Substitutions in a minibinder against a Leucobacter allii HIT family protein

The starting design is a 64-residue minibinder that lays two helices against a HIT family protein from Leucobacter allii. All structures and binding outcomes are computed predictions, with no affinity measurements behind them.

Target: MQRLWVPHRMVYVADHHQPDRTDCPFCAAPARTDEDALIVARGAHSYVLLNLFPYNNGHMLVCPYRHISGYDEASAEEVAEIGALTQTAMRVAREVMGCHGFNLGMNQGEIAGAGIAAHLHQHIVPRWASDANFFPIIAKTKAMPQLLGDVREAIAAAWPVDPGPGVQRPTGGARA

Starting design: EIDEKEVDQFLKFLLRIAKYLKRKGKEKSYERLKEILKEMIEFFEKNGINSETIEELKKYVYKQ

The predicted pose of the binder on its target:
Amino acid sequence: MQRLWVPHRMVYVADHHQPDRTDCPFCAAPARTDEDALIVARGAHSYVLLNLFPYNNGHMLVCPYRHISGYDEASAEEVAEIGALTQTAMRVAREVMGCHGFNLGMNQGEIAGAGIAAHLHQHIVPRWASDANFFPIIAKTKAMPQLLGDVREAIAAAWPVDPGPGVQRPTGGARA
Amino acid sequence: EIDEKEVDQFLKFLLRIAKYLKRKGKEKSYERLKEILKEMIEFFEKNGINSETIEELKKYVYKQ
């Protein structure tokens, strides 16, 4: 059985542009347009995108630009910004999608034989009452992959223009 | 078996997205989503699914 989340196969089938020779979709995504990569926000150290294979509607990921696997490898700036973007994503999700609960988490460590899953990403999974079993309904409609662009646009349109509190640009040690 | 509560939650999600897109002036995305909603309403009704959200969607989607 092929892995459904293998990025080079998905990008090649969609044929939006030729992929560069990175093996990690999270490293490659920032070089694509926001629309193609489903990016809703870009910070100084990390960015936010919709999950291409969502567990629930509106499943978002916060990823550092750096290819690191462990949360304990992240810099103080990366940790602070991932936290701030996670908070913003939760607020935007409530406004746009009407969810009132979330599952938050990171996968840490590689599964035996793991590949591209080694890039750190913070999951943000919105929750609604009675949402646990609607995937079979979604699979029957065939419409869900086409809807991801509309969901991205709504979330991006709701995203605030300023970074959250506590996010600082790296400036080589100088502060005004 | 299809659970009407789960269908209701999914359709509420889509309705909120559609309303948000319209409010923000994203007309092409709004009209595209309206057509998808029409197809979903037909699919769910053929499967015997009725909900308050489906009735609300019909009023929204079939109005000009």

Below, residues numbered up to 44 belong to the binder, and those from 56 upward to the target. Helix 1 sets Phe10, Phe13, Leu14 and Ile17 against a largely nonpolar surface that includes Met97, Trp128, Phe134, Ile138, Leu147, Val151 and Ala154. From helix 2, Ser29 and Arg32 reach the acidic Glu153 and Asp150. Each round is compared with the incumbent, the best design so far, which stays unless stated otherwise.

1. I2L/F10W/I17T replaces Ile2, which rests on Ile137; Phe10, on Asn57, Phe134 and Ile138; and Ile17, on Ala154. For this variant, the predicted strength of binding shrinks. No reliable pose emerges. Tryptophan may crowd its site, or threonine may be too polar, but the effects cannot be separated.

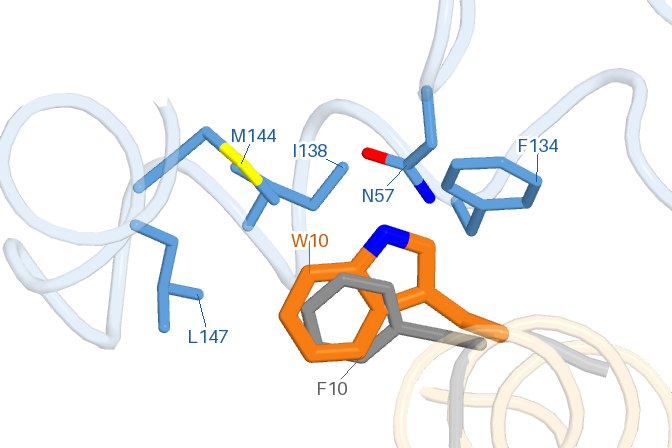
F10W overlaid on the earlier pose near Asn57, Phe134 and Ile138, with the old side chain gray, the new one orange and target residues blue. Throughout, dashed lines are the polar contacts of just the one model drawn; the text counts only contacts that most of the models share.

2. E27T changes a helix 2 glutamate that has no lasting contact with the target. Summary for E27T: a predicted improvement, and a new incumbent. Thr27 also stays clear of the target, so contacts do not explain the gain.

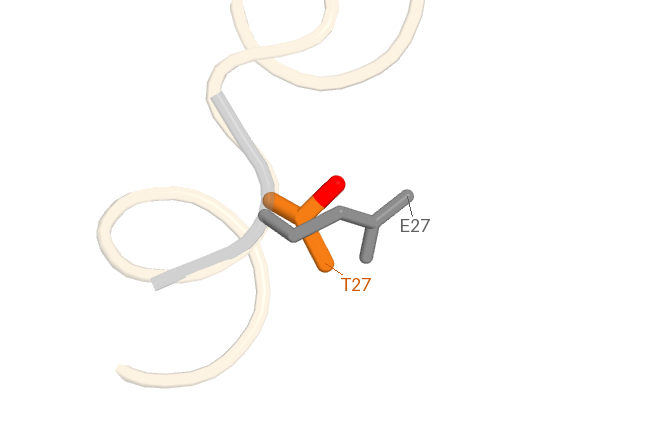
E27T, with no target residue near enough to draw.

3. K5E reverses the charge of Lys5, which only grazes Ser130. The K5E variant is dropped, as it is predicted to bind worse. Glu5 does gain a hydrogen bond to Ser130, but its negative charge may be unwelcome near Asp131.

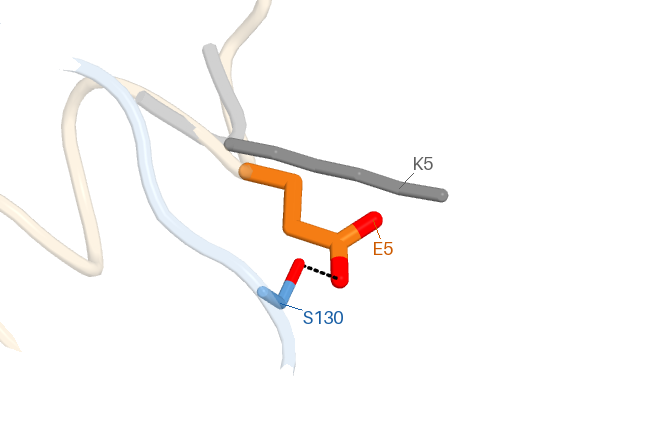
K5E beside target Ser130.

4. Y20F/L21F/I36F introduces phenylalanines. Tyr20 hydrogen-bonds to Glu95 and lies against Val96, Ala154 and Ala158; Leu21 meets Glu153 and Ala154; Ile36 meets Gln146 and Leu147. Predicted binding strength grows, and the variant becomes the incumbent. Phe20 gives up Glu95 and adds Ala157, Phe21 adds Asp150, and Phe36 adds Ala143. The rings plausibly cover this alanine-rich surface more fully, though none can be credited alone.

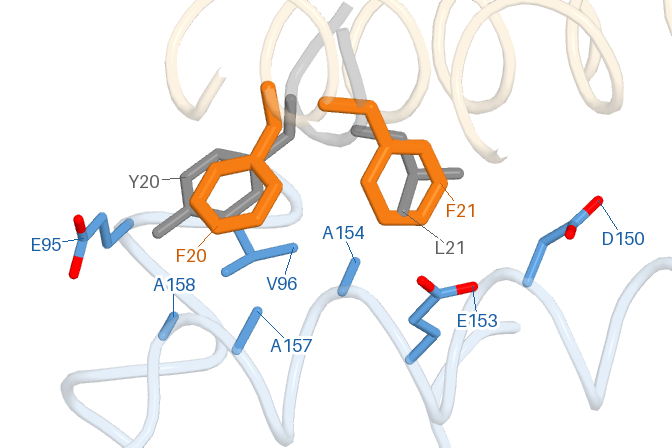
Y20F and L21F near target Glu95, Val96, Asp150, Glu153, Ala154, Ala157 and Ala158.

5. E6Q/K24R/L33H alters Glu6, now against Ala132; Lys24, which lacks a stable partner; and Leu33, against Asp150. Summary: a predicted improvement, carried forward. Gln6 hydrogen-bonds to the Asp131 backbone, Arg24 forms a salt bridge with Glu95 and a hydrogen bond to the Ala157 backbone, and His33 hydrogen-bonds to Asp150. Together they probably suit the acidic rim of the site better.

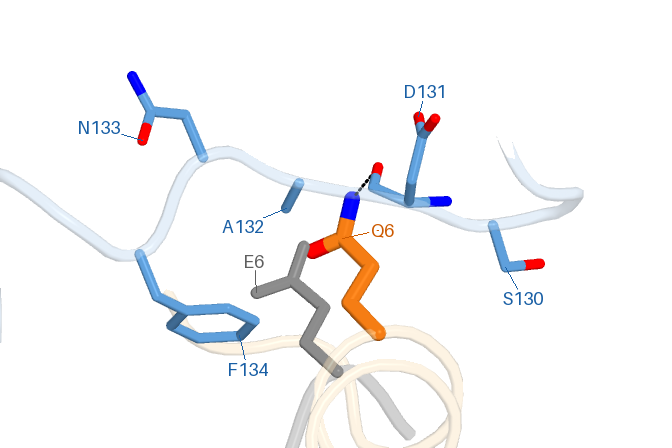
E6Q beside the target stretch from Ser130 to Phe134.

6. R24M/S29Y/F36I replaces Arg24, linked to Glu95 and Ala157; Ser29, hydrogen-bonded to Glu153; and Phe36, on Ala143, Gln146 and Leu147. The variant shows no predicted gain or loss. Met24 merely brushes Ala157, Tyr29 leans on Glu153, and Ile36 keeps the ring's partners. Arg32 loses its salt bridge to Glu153 while Lys26 gains one, which may partly compensate.

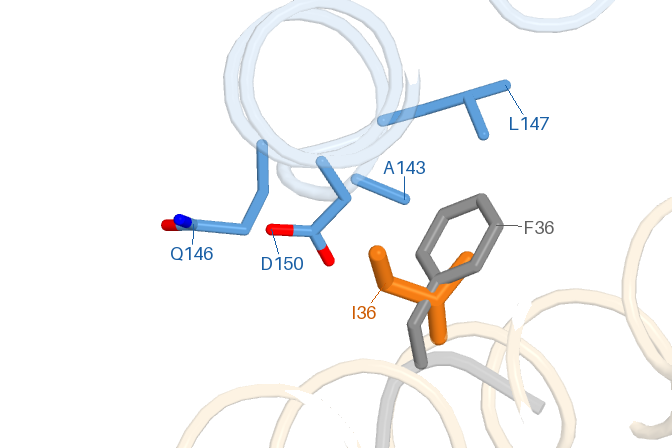
F36I near target Ala143, Gln146, Leu147 and Asp150.

7. I2R/V7A/R32G changes Ile2, which skims Phe134; Val7, which rests on it; and Arg32, paired with Asp150 and Glu153. The expected strength of binding shrinks. Arg2 finds no steady partner, Ala7 only skims Phe134, and Gly32 hardly reaches Gln146. The lost salt bridges are a likely cause, and glycine may also loosen helix 2.

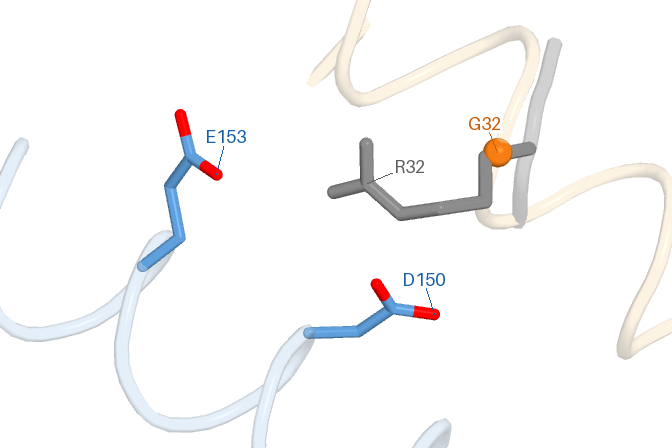
R32G opposite target Asp150 and Glu153.

8. Q9H/L14I/M40Q alters Gln9, against Trp128 and Asp131; Leu14, in faint contact with Leu147; and Met40, against Ile138. Summary: a neutral change in predicted binding. His9 adds Phe134, Ile14 remains marginal, and Gln40 leaves Ile138 to graze Thr141 and Ala143. Small gains and losses may cancel.

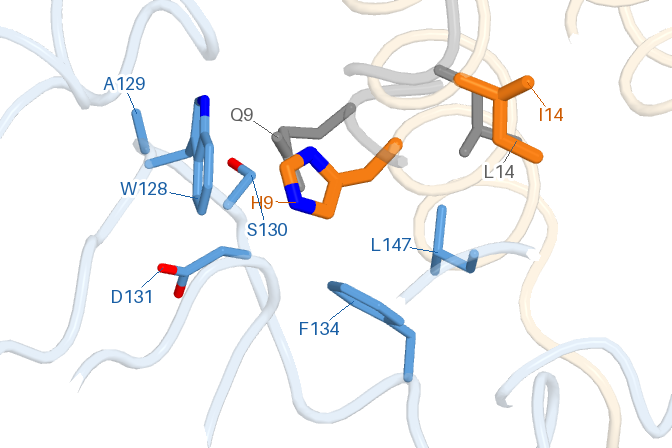
Q9H and L14I with target Trp128, Asp131, Phe134 and Leu147.

9. F20A removes the ring lying over Val96, Ala154, Ala157 and Ala158. The F20A variant brings neither gain nor loss in the prediction. Ala20 scarcely reaches Val96 and Ala154, but Arg24 now lies against Ala157 and Ala158, and Ile17 meets Val151. These neighbors appear to make up for the ring.

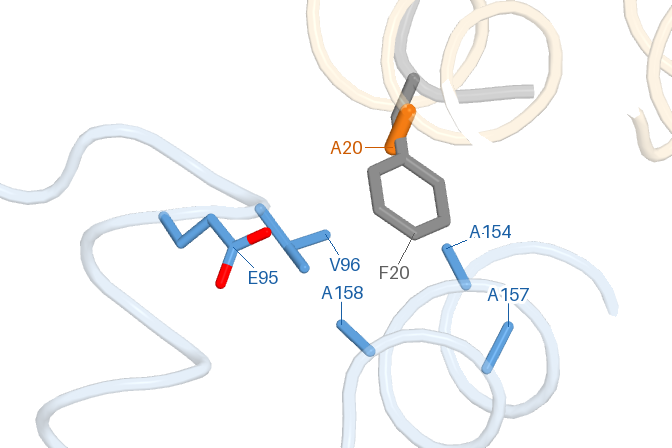
F20A facing target Val96, Ala154, Ala157 and Ala158.

10. F36N puts a small amide in place of the ring on Ala143, Gln146 and Leu147. For the F36N variant, the modelled strength of binding persists. Asn36 keeps Gln146 and Leu147 and hydrogen-bonds to Asp150, perhaps trading nonpolar coverage for a polar bond of similar worth.

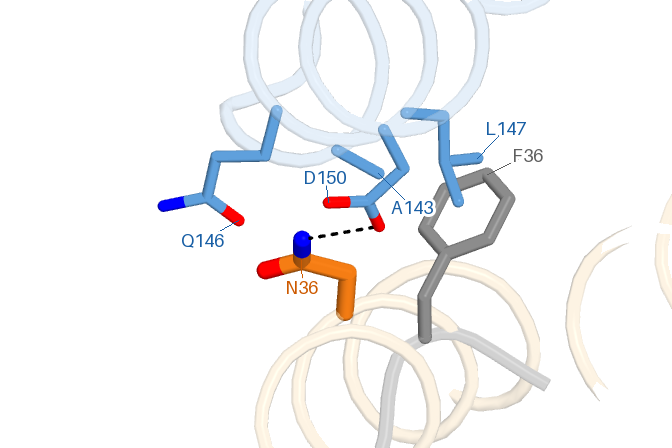
F36N near target Ala143, Gln146, Leu147 and Asp150.

11. M40Q, now alone, replaces the methionine against Ile138. Summary for M40Q: a predicted improvement, and the next incumbent. Gln40 only brushes Ala143, while Phe13 gains Leu147, Phe44 gains Ile137, and Gln6 and Val7 leave Phe134. The benefit may come from a small shift in seating, which the accompanying substitutions could have masked in round 8.

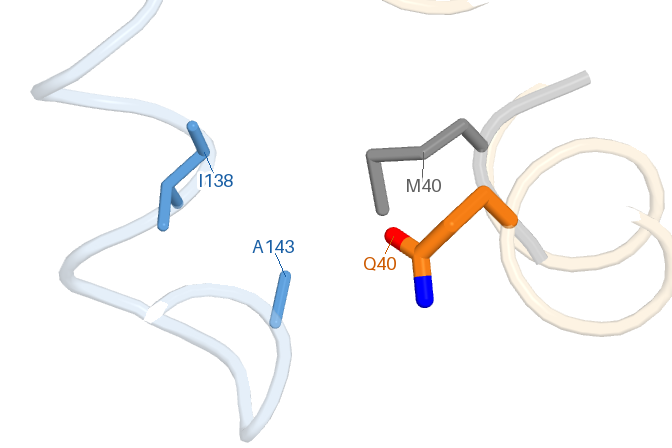
M40Q near target Ile138 and Ala143.

12. F10Y adds a hydroxyl to the ring that contacts Phe134, Ile138 and Leu147. The F10Y variant is predicted to bind about as well as the incumbent. Tyr10 keeps Phe134 and Ile138 but loses Leu147, and Gln40 settles against Thr141. The site seems to accept the hydroxyl without rewarding it.

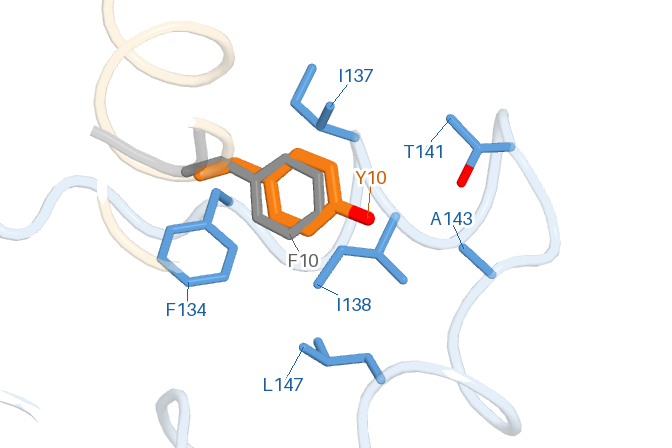
F10Y among target Phe134, Ile138, Thr141 and Leu147.

13. Q9Y/F10Y/K12R changes Gln9, now hydrogen-bonded to the backbone of Ser130 and Ala132; Phe10, on Phe134, Ile138 and Leu147; and Lys12, which has no regular partner. Predicted binding strength grows, and all three substitutions are retained. Tyr9 hydrogen-bonds to Asn56 and Asn57 and nestles against Trp128, Asp131, Ala132 and Phe134. Tyr10 keeps only Ile138, Arg12 stays unengaged, and Arg23 takes over from Arg16 at the Glu95 backbone. Since F10Y alone is neutral, Tyr9 is the likeliest contributor, although it is not tested separately.

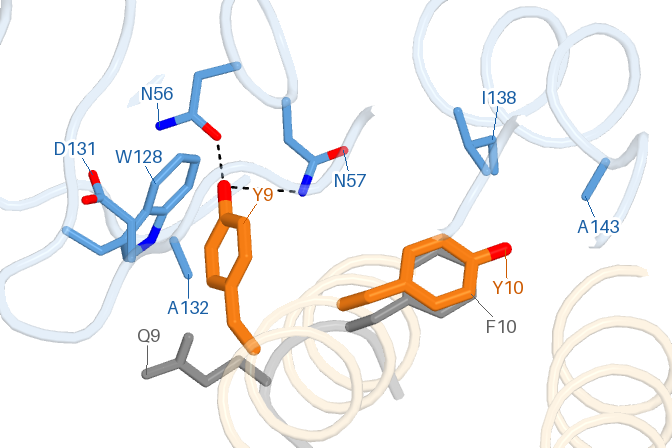
Q9Y and F10Y with target Asn56, Asn57, Trp128, Asp131, Ala132 and Ile138.

14. F20M/R32M/F43Y replaces Phe20, on Val96, Ala154 and Ala158; Arg32, paired with Asp150 and Glu153; and Phe43, which has no consistent contact. Summary: a large predicted setback. The model finds no dependable binding arrangement. Position 20 tolerates alanine in round 9, so suspicion falls mainly on the lost charge of Arg32, in line with round 7.

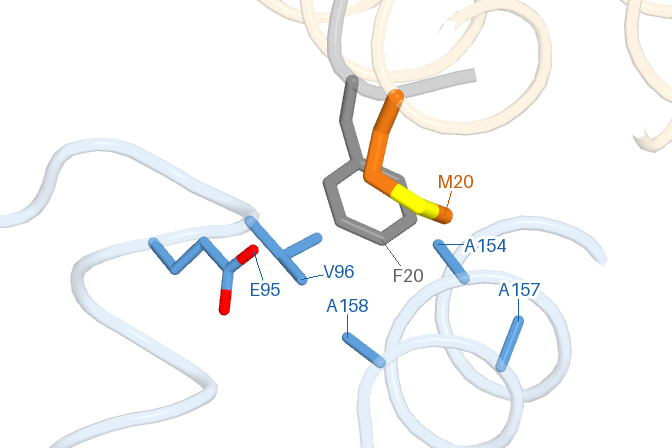
F20M near target Val96, Ala154 and Ala158.

15. V7A/Y10N/F20P alters Val7, which grazes Ile137; Tyr10, on Ile138; and Phe20, on Val96, Ala154 and Ala158. The variant is dropped, with far weaker predicted binding. Its placement is too uncertain to assign contacts. Proline probably disrupts helix 1, and asparagine is a poor match for the nonpolar Ile138.

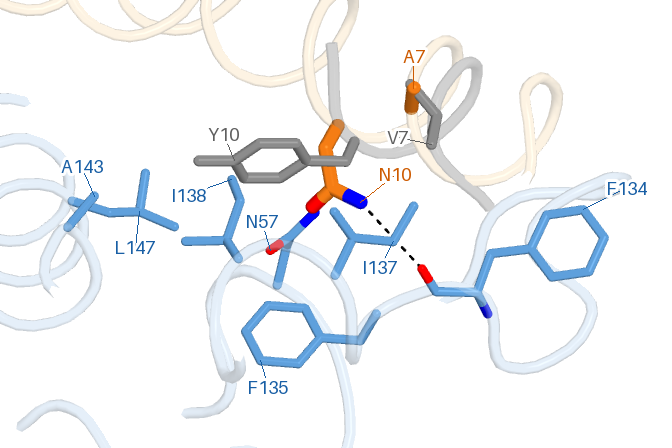
Y10N and V7A near target Phe134, Ile137 and Ile138.

16. F21I/R24Q/F36W changes Phe21, against Asp150, Glu153 and Ala154; Arg24, linked to Glu95 and Ala157; and Phe36, on Ala143, Gln146 and Leu147. The computed strength of binding shrinks sharply. No convincing pose results. Arg24 is replaced without net cost in round 6, so lost coverage at position 21 or excess bulk at 36 seems more likely responsible.

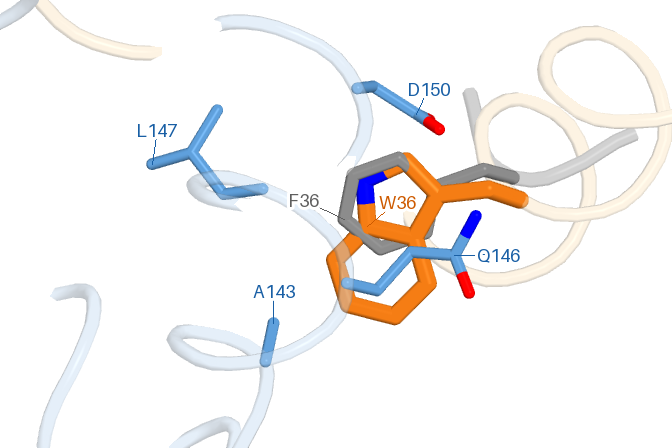
F36W overlaid on the earlier pose near target Ala143, Gln146, Leu147 and Asp150.

17. Y9W/F21V/F36N replaces Tyr9, bonded to Asn56 and Asn57 beside Trp128; Phe21, on Asp150, Glu153 and Ala154; and Phe36, on Ala143, Gln146 and Leu147. Summary: a major setback in predicted binding. Trp9 retains Trp128 and Phe134 but loses the hydrogen bonds, Val21 reaches only Ala154, and Asn36 touches Gln146 and again bonds to Asp150. F36N is neutral in an earlier background, which points toward positions 9 and 21.

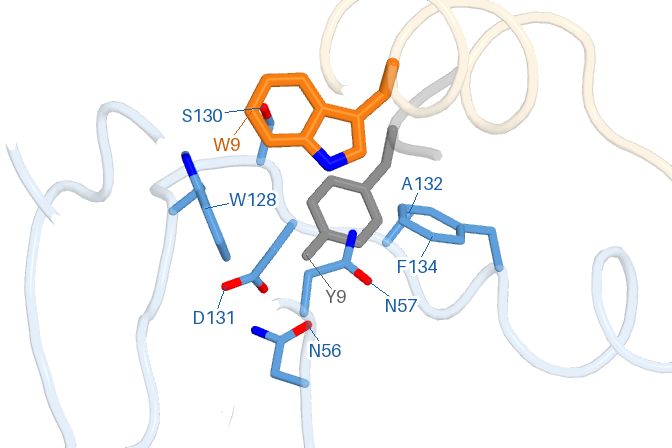
Y9W near target Asn56, Asn57, Trp128 and Phe134.

18. F13H/R32H/F36H places histidine at Phe13, seated among Asn57, Met97, Trp128, Leu147 and Val151; at Arg32, paired with Asp150 and Glu153; and at Phe36, on Ala143, Gln146 and Leu147. The variant is dropped, being predicted to bind much worse. The complex cannot be modelled with confidence. Histidine is probably too polar for the Phe13 pocket, and too short and weakly charged to replace Arg32.

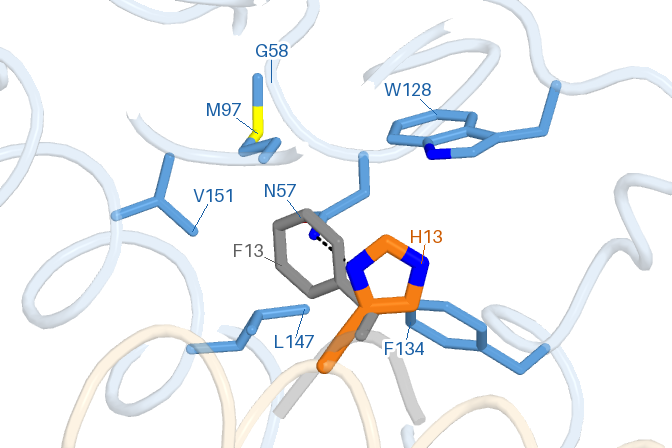
F13H among target Asn57, Met97, Trp128, Leu147 and Val151.

The best design is the round 13 incumbent, which carries E6Q/Q9Y/F10Y/K12R/Y20F/L21F/K24R/E27T/L33H/I36F/M40Q. It is predicted to bind far better than the start, and its interface is modelled with confidence.

Final design: EIDEKQVDYYLRFLLRIAKFFKRRGKTKSYERHKEFLKEQIEFFEKNGINSETIEELKKYVYKQ

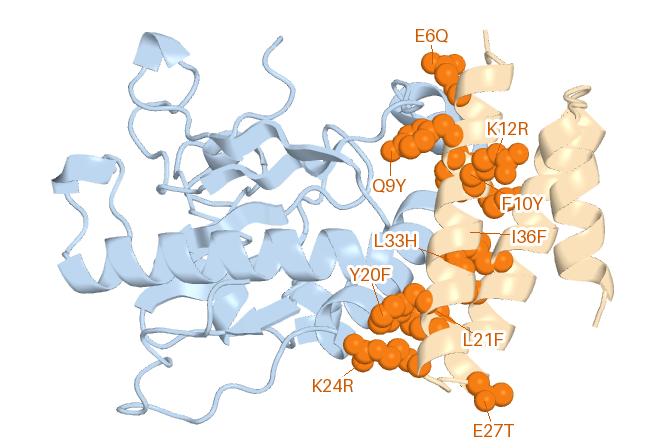
The final complex, with the target pale blue, the binder pale orange and side chains that differ from the start as orange spheres.

The predictions favor a nonpolar center with polar partners around its rim. The center uses Phe13 in the Met97/Trp128/Leu147/Val151 pocket, Ile17 on Val151, phenylalanine or tyrosine at position 10 on Ile138, and Phe21 across Asp150, Glu153 and Ala154. At the rim, they favor Tyr9 bonding to Asn56 and Asn57, neutral Gln6 by the neighboring loop, and positive or hydrogen-bonding side chains at the acids: Arg32, His33 and Ser29 for Asp150 and Glu153, and Arg24 for Glu95. Most of these preferences are inferred from grouped substitutions. Single substitutions favor Thr27 and Gln40, though neither makes firm contact, and show that position 20 accepts alanine and position 36 asparagine.

The predictions argue against glutamate at position 5. With less certainty, they also disfavor removing Arg32, shrinking Phe21, placing polar side chains at 10, 13 or 17 in place of the rings or isoleucine described above, putting proline in helix 1, and using tryptophan at 9, 10 or 36.